# Nanobody variants against the toxin RelE

The target is the addiction module toxin RelE.

Target sequence: MRVISKATLVEFWLRHPASRQALQTWFEDAHHAQWKTPQDIKLRYASASFVAANRVVFNIKGNEFRLVVAVAYRFEALYIKFVGTHAQYDAIDAATVENQP

Starting nanobody, numbered sequentially along the chain: DVQLVESGGGLVQPGGSLRLSCAASGFTFSWYVMGWFRQAPGKEREFIGAIDHGGILTYYAVSEKGRFTISRDNSKNTLYLQMNSLRPEDTAVYYCAAGKSYDASGKPEDWDYWGQGTLVTVSS

Modelled complex:
Amino acid sequence: MRVISKATLVEFWLRHPASRQALQTWFEDAHHAQWKTPQDIKLRYASASFVAANRVVFNIKGNEFRLVVAVAYRFEALYIKFVGTHAQYDAIDAATVENQP
Amino acid sequence: DVQLVESGGGLVQPGGSLRLSCAASGFTFSWYVMGWFRQAPGKEREFIGAIDHGGILTYYAVSEKGRFTISRDNSKNTLYLQMNSLRPEDTAVYYCAAGKSYDASGKPEDWDYWGQGTLVTVSS
């Protein structure tokens, strides 16, 4: 699927090197995936949480980092809405957070 | 207040072309998936297609078969529908819609805001 955008992940892992390998793995999986339903995602990422507005919360490197993605199944695209530490995630609403301008 | 206002409807001959516009106000246009629907007399509202937030990705109902093109200009808060090779069965009220859902569903109930519609009549 198209990931919009990889640059958001790259900027984060440059500031948080511990996340790099796990985010790169997630990106390669997502980029080559054809997820058509929430079940397709759940089969690959059993710990993923589904929230309102077609959003999925992924656990990255165990519980250290969180990735919030809006899934557009019809567009075959994934919109990165948030990537951060567990503590940063506790300060946002996954259902409404928007990517920085 | 959210407003979606369609324009550009009217009478057109079979085989002709028409460009519809949808002017948006009262919300951040670039945060919404935009879509077009139509409703012919006595029929349910039918999905035509949708365009993503950036205007790069589009999704069309299979029935349109490349006759219709959706575009958007986020700097003008405007959605467009270019219709080519028009047929009498394209006669309908055309609606623009805005949705926060990223899935571009063809179900009218999944869309948050609607315009009032513009009539397109395809007749000689």

All structures and outcomes here are predicted by a model; none is measured.

## Step 1. What do H53F and Y102I do to the starting design?

Prediction: The pair is disfavored by the calculation, so the start remains the reference, the best design so far. Both replacements trade a polar ring for a hydrocarbon side chain, in CDR2 and CDR3 respectively. Neither design is placed reliably on RelE, so contacts cannot explain the result.

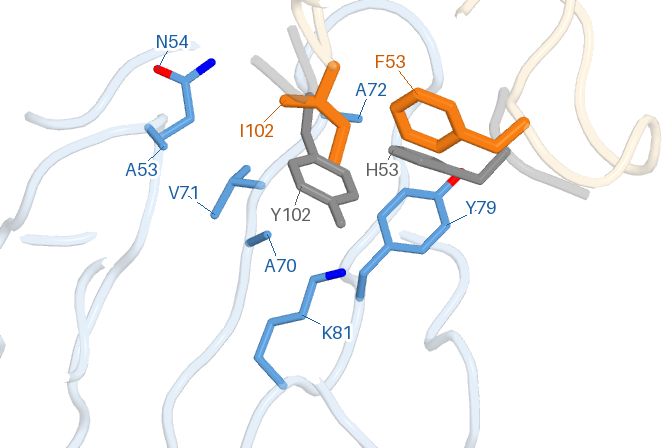
H53F and Y102I with target residues including Ala70, Tyr79 and Lys81; old side chains are gray, new ones orange and target residues blue. These views use one predicted model apiece and draw its polar contacts as dashes; the discussion ignores those that don't recur across predictions.

## Step 2. How do Y59W and D103S fare?

Prediction: Together they are a predicted loss. The binder gets a larger ring in CDR2 and gives up a negative charge in CDR3. Its position on the target stays uncertain, and neither replacement can be singled out.

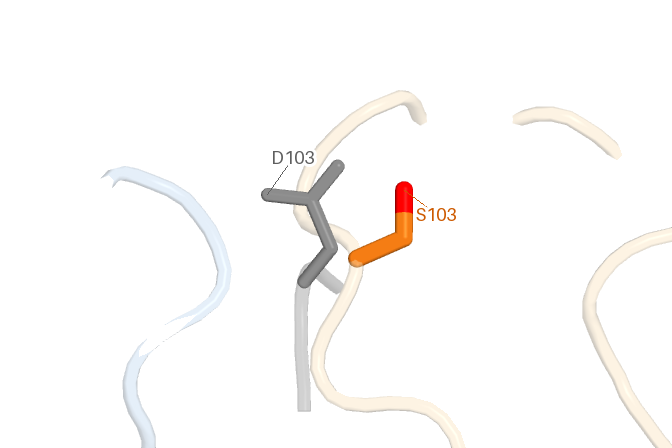
D103S, with the old binder laid onto the new pose and no target residue near enough to draw.

## Step 3. What comes of L57W and T58Y?

Prediction: This variant is less likely to bind, by the model. Two neighboring CDR2 residues become bulky aromatics, but there is no dependable complex to show what they meet.

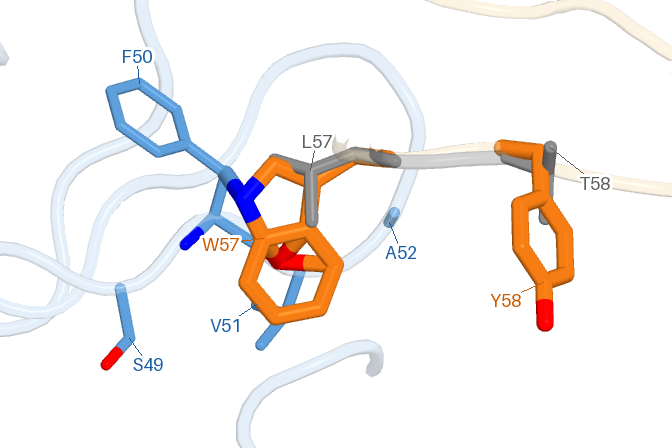
L57W and T58Y with target residues Ser49 to Ala52, the old binder laid onto the new pose.

## Step 4. What is the effect of L57V?

Prediction: Predicted binding is weaker, and the start is still the reference. Valine keeps this CDR2 position hydrophobic while shortening its reach. The binding geometry is unresolved before and after, leaving the cause open.

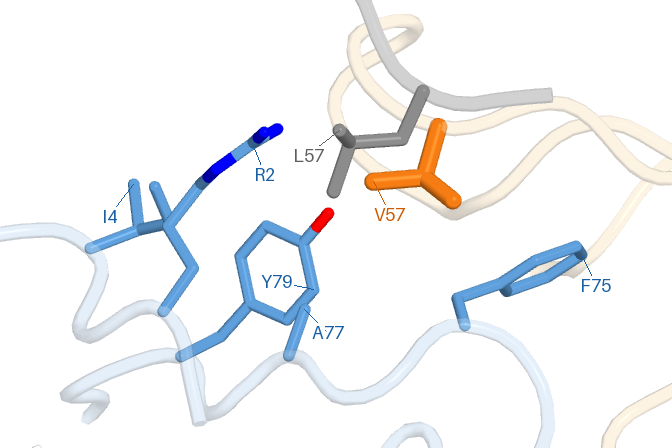
L57V with target residues including Arg2, Phe75 and Ala77.

## Step 5. How does S101D compare with the reference?

Prediction: S101D is a predicted gain and is carried forward. The nanobody now takes a defined position, with its CDR3 residue Asp101 hydrogen-bonded to Asn54 in a target loop. A carboxylate reaches farther than a serine hydroxyl and readily accepts hydrogen bonds, which may help locate CDR3.

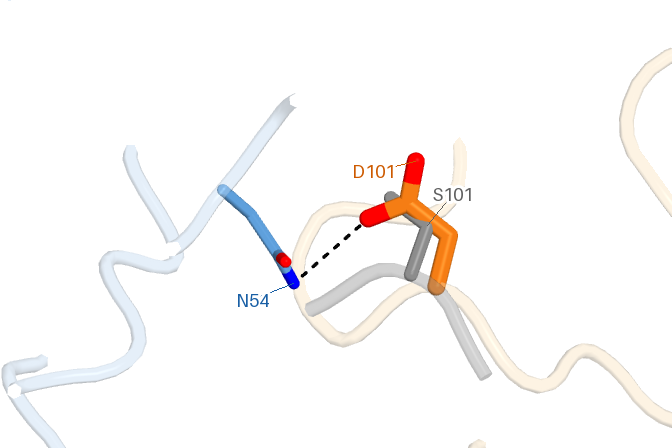
S101D with the target's Asn54.

## Step 6. What happens with Y59D and D101L?

Prediction: The pair is predicted to be severely damaging. In the reference, binder Tyr59 rests against Arg74 and Phe75 of a target helix, while binder Asp101 bonds to target Asn54. The variant has no reliable placement. Losing the ring, the hydrogen bond or both could be responsible.

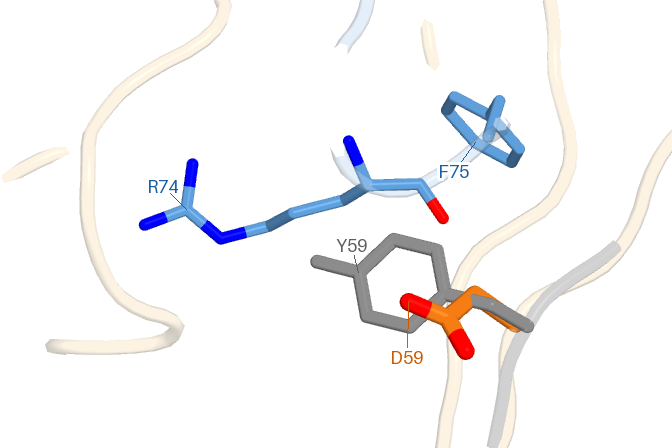
Y59D with target Arg74 and Phe75, the variant laid onto the earlier design's pose.

## Step 7. Where do H53W and L57A lead?

Prediction: The calculation strongly disfavors them. Beforehand, binder His53 lies against target Tyr79, and binder Leu57 against target Arg2 and Phe75; afterwards the complex is ill-defined. Tryptophan may be too large for the first site, or alanine too short for the second.

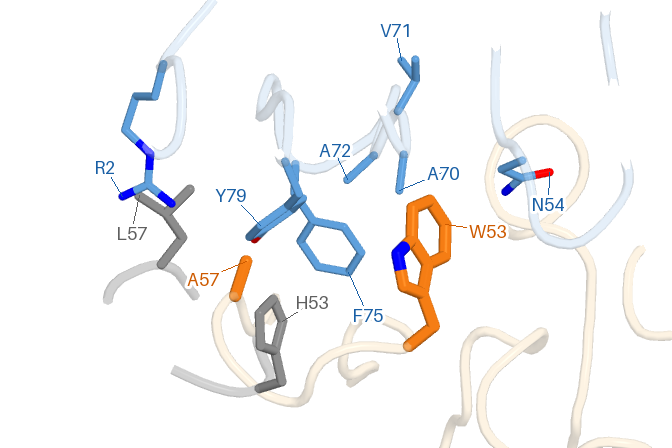
H53W and L57A with target residues including Arg2, Phe75 and Tyr79.

## Step 8. What do G54T and Y102I change?

Prediction: Predicted binding is stronger, and both replacements enter the reference. Binder Tyr102 contacts target Ala70, Tyr79 and Lys81, with a hydrogen bond to the lysine. Ile102 gives up Lys81 and covers Ala70, Ala72 and Tyr79, a strand surface that plausibly suits a branched hydrocarbon. Binder Thr54 grazes target Ile4 and Tyr79, where glycine has no lasting contact.

Elsewhere, binder Ala50 meets target Phe75, binder Leu57 reaches target Ala77, and the backbone of binder Ala104 hydrogen-bonds to target Arg74. This step cannot divide the credit, and Y102I is also part of the disfavored pair in step 1.

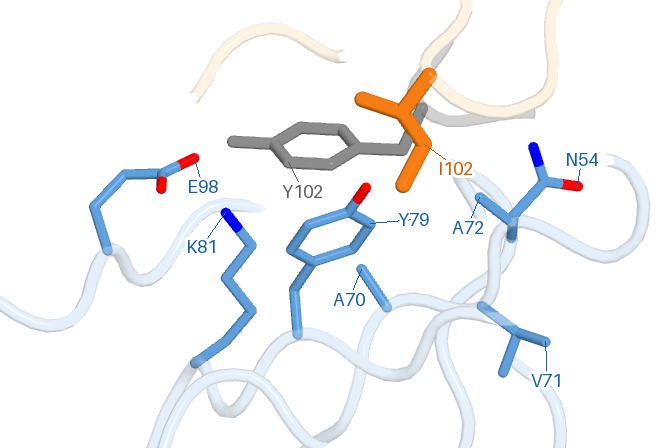
Y102I with target residues including Ala70, Ala72, Tyr79 and Lys81.

## Step 9. How does the model treat L57E and I102V?

Prediction: They are a predicted loss. Binder Glu57 keeps leucine's contacts with target Arg2 and Phe75 and adds a salt bridge to Arg2, but loses Ala77. Binder Val102 retains only target Tyr79, and the bond from binder Ala104 to target Arg74 disappears. The new charge pair apparently does not make up for the reduced packing.

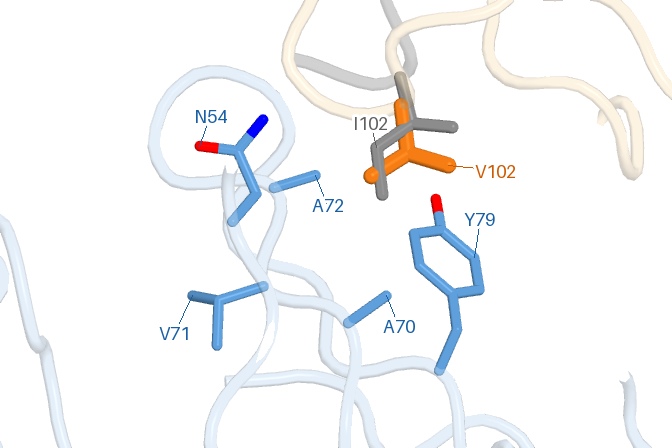
I102V with target residues including Ala70, Ala72 and Tyr79.

## Step 10. What follows from T54L and I102P?

Prediction: The variant is disfavored by the calculation. Binder Leu54 leans more fully on target Tyr79 than threonine does, but binder Pro102 keeps only Tyr79 of isoleucine's three partners. Binder Ala50 and Leu57 also lose target Phe75 and Ala77, respectively. Proline's short reach and constrained backbone may spoil the fit, though its effect is not isolated.

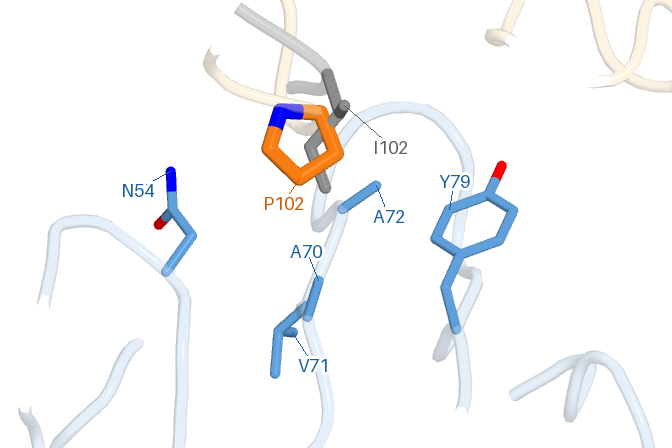
I102P with target residues including Ala70, Ala72 and Tyr79.

## Step 11. What does H53F do alone?

Prediction: By the model, it makes the nanobody less likely to bind, and the reference stands. Histidine and phenylalanine both sit against target Tyr79, so the contacts do not explain the difference.

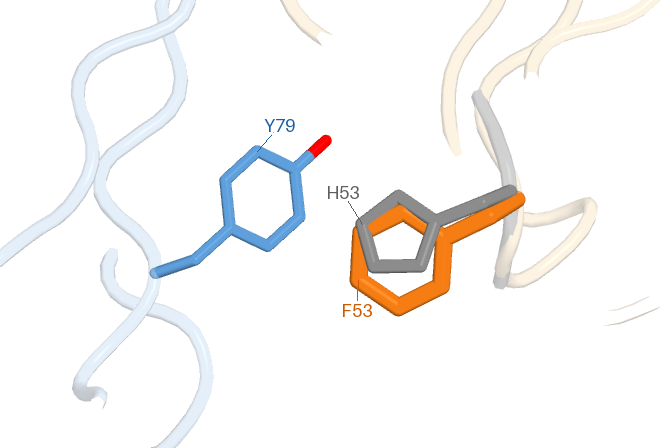
H53F with the target's Tyr79.

## Step 12. How does S105G turn out?

Prediction: It is a large predicted loss. Binder Ser105 only brushes target Arg74, yet with glycine the model no longer settles on a complex. So light a contact hardly accounts for this; added backbone freedom may unsettle CDR3.

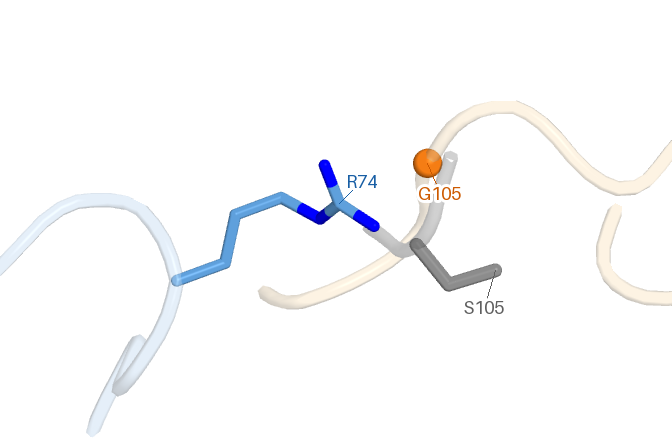
S105G with the target's Arg74.

## Step 13. What is the result of W31T with L57V?

Prediction: The pair is favored by the calculation and becomes the reference. Neither tryptophan nor threonine at binder position 31, in CDR1, touches RelE consistently. Binder Val57 keeps target Arg2 and Phe75 but loses Ala77. Binder Ile102 also loses target Ala72, and binder Ala104 its hydrogen bond to target Arg74.

These contacts do not explain the gain. L57V alone is disfavored in step 4, but in a different background, so W31T cannot simply take the credit.

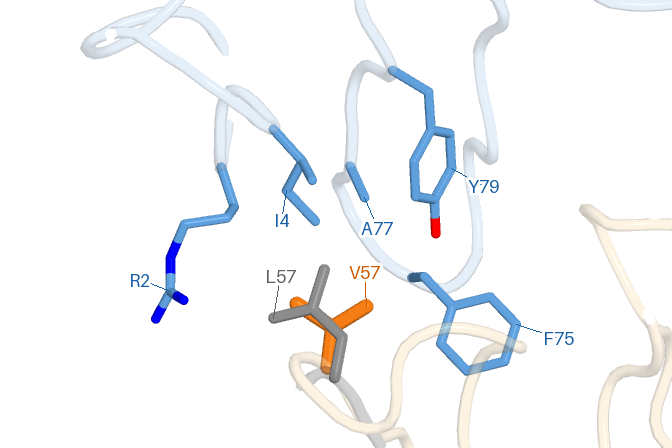
L57V with target residues including Arg2, Phe75 and Ala77.

## Step 14. What does the reversion T54G do?

Prediction: Predicted binding weakens, so the binder keeps Thr54. Glycine removes the glancing contacts with target Ile4 and Tyr79. This single replacement suggests that threonine contributes in its own right, through those contacts or by restraining CDR2.

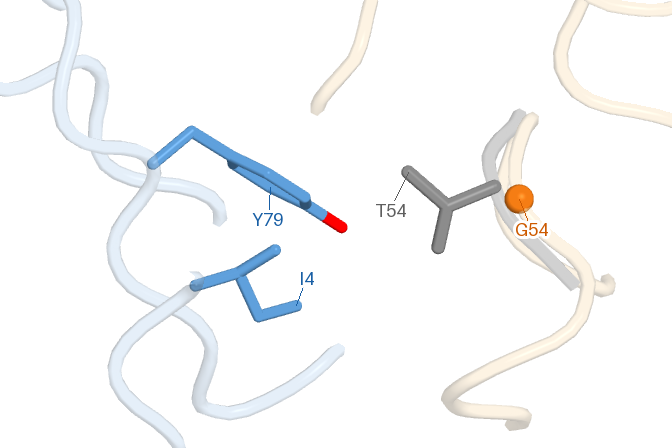
T54G with target Ile4 and Tyr79.

## Step 15. How does S105E fare?

Prediction: It is predicted to be highly damaging. Where serine skims target Arg74, binder Glu105 lies against it and forms a salt bridge. However, binder Asp103 loses both its own salt bridge and its backbone hydrogen bond to that arginine. The two acids seem to compete, with the new pairing displacing a more useful one.

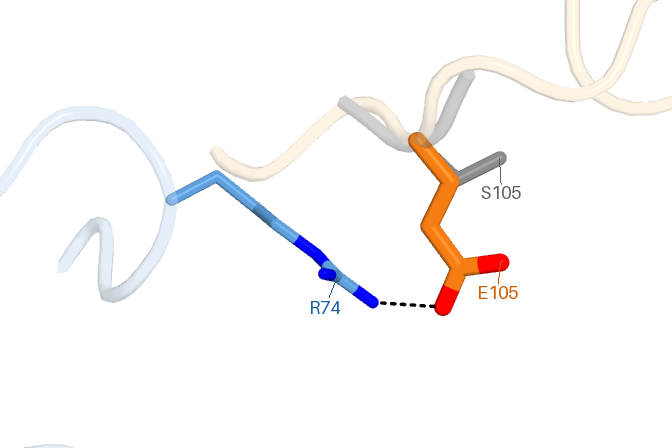
S105E with the target's Arg74.

## Step 16. What comes of T58Y and Y59L?

Prediction: The variant is far less likely to bind, by the model. In the reference, binder Thr58 lightly touches target Phe75, and binder Tyr59 covers target Arg74 and Phe75. The variant cannot be placed with confidence. As in step 6, losing the tyrosine ring is a plausible cause, although the second replacement may also matter.

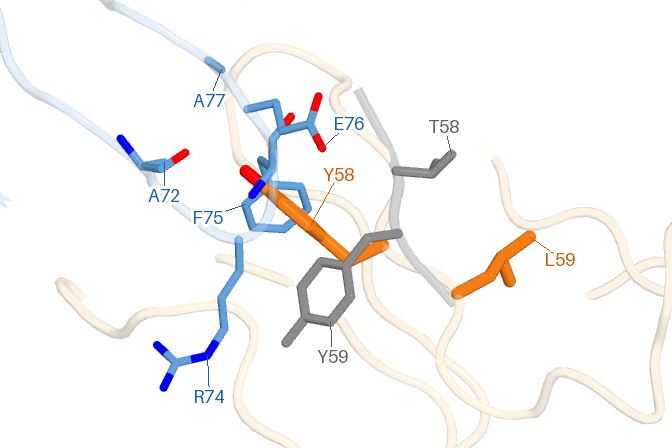
T58Y and Y59L with target residues including Arg74 and Phe75, the variant laid onto the earlier design's pose.

## Step 17. What happens when H53F is paired with G99S?

Prediction: The combination is a predicted gain and is kept. Binder Phe53 meets target Tyr79 as histidine does, and binder position 99 has no persistent target contact before or after. Elsewhere, binder Ile102 regains target Ala72, and binder Ser105 settles against target Arg74.

Since H53F alone is disfavored in step 11, Ser99 may help by shaping CDR3. The reference has changed in between, however, and G99S is never tested alone.

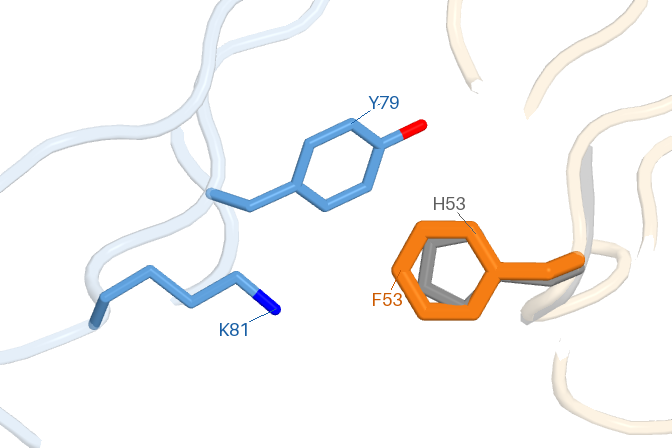
H53F with target Tyr79 and Lys81.

## What does RelE want from a binder?

The best design overall comes from step 17 and carries W31T, H53F, G54T, L57V, G99S, S101D and Y102I. The calculation strongly favors it over the start and models its interface with confidence.

Final sequence: DVQLVESGGGLVQPGGSLRLSCAASGFTFSTYVMGWFRQAPGKEREFIGAIDFTGIVTYYAVSEKGRFTISRDNSKNTLYLQMNSLRPEDTAVYYCAASKDIDASGKPEDWDYWGQGTLVTVSS

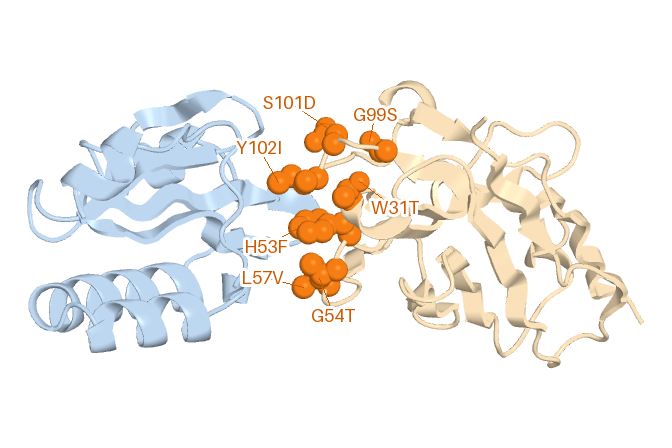
The final complex, with the target pale blue, the binder pale orange and side chains that differ from the start as orange spheres.

The predictions favor nonpolar cover for the target's helical Phe75, supplied by binder Val33, Ala50, Val57 and the ring of Tyr59. On the target strands, they favor isoleucine at binder position 102, spanning target Ala70, Ala72 and Tyr79. Binder Phe53 adds a ring against Tyr79, and binder Asp52 a hydrogen bond to it, while binder Ile56 and Val57 meet target Ile4 and Arg2, respectively.

The main polar anchor appears to be binder Asp103, which forms a salt bridge with target Arg74 and hydrogen bonds to the backbone of target Tyr73 and Arg74. In the binder, the predictions also favor serine at 105, threonine over glycine at 54, and aspartate over serine at 101, although the bond to target Asn54 is not among the final contacts.

They disfavor glycine or a competing acid at binder position 105. On the less certain evidence of paired replacements, they also disfavor removing binder Tyr59, shrinking Ile102 to valine or proline, and putting tyrosine at 58 or alanine, glutamate or tryptophan at 57. Neither variant that gains a glutamate salt bridge at the cost of existing contacts is favored.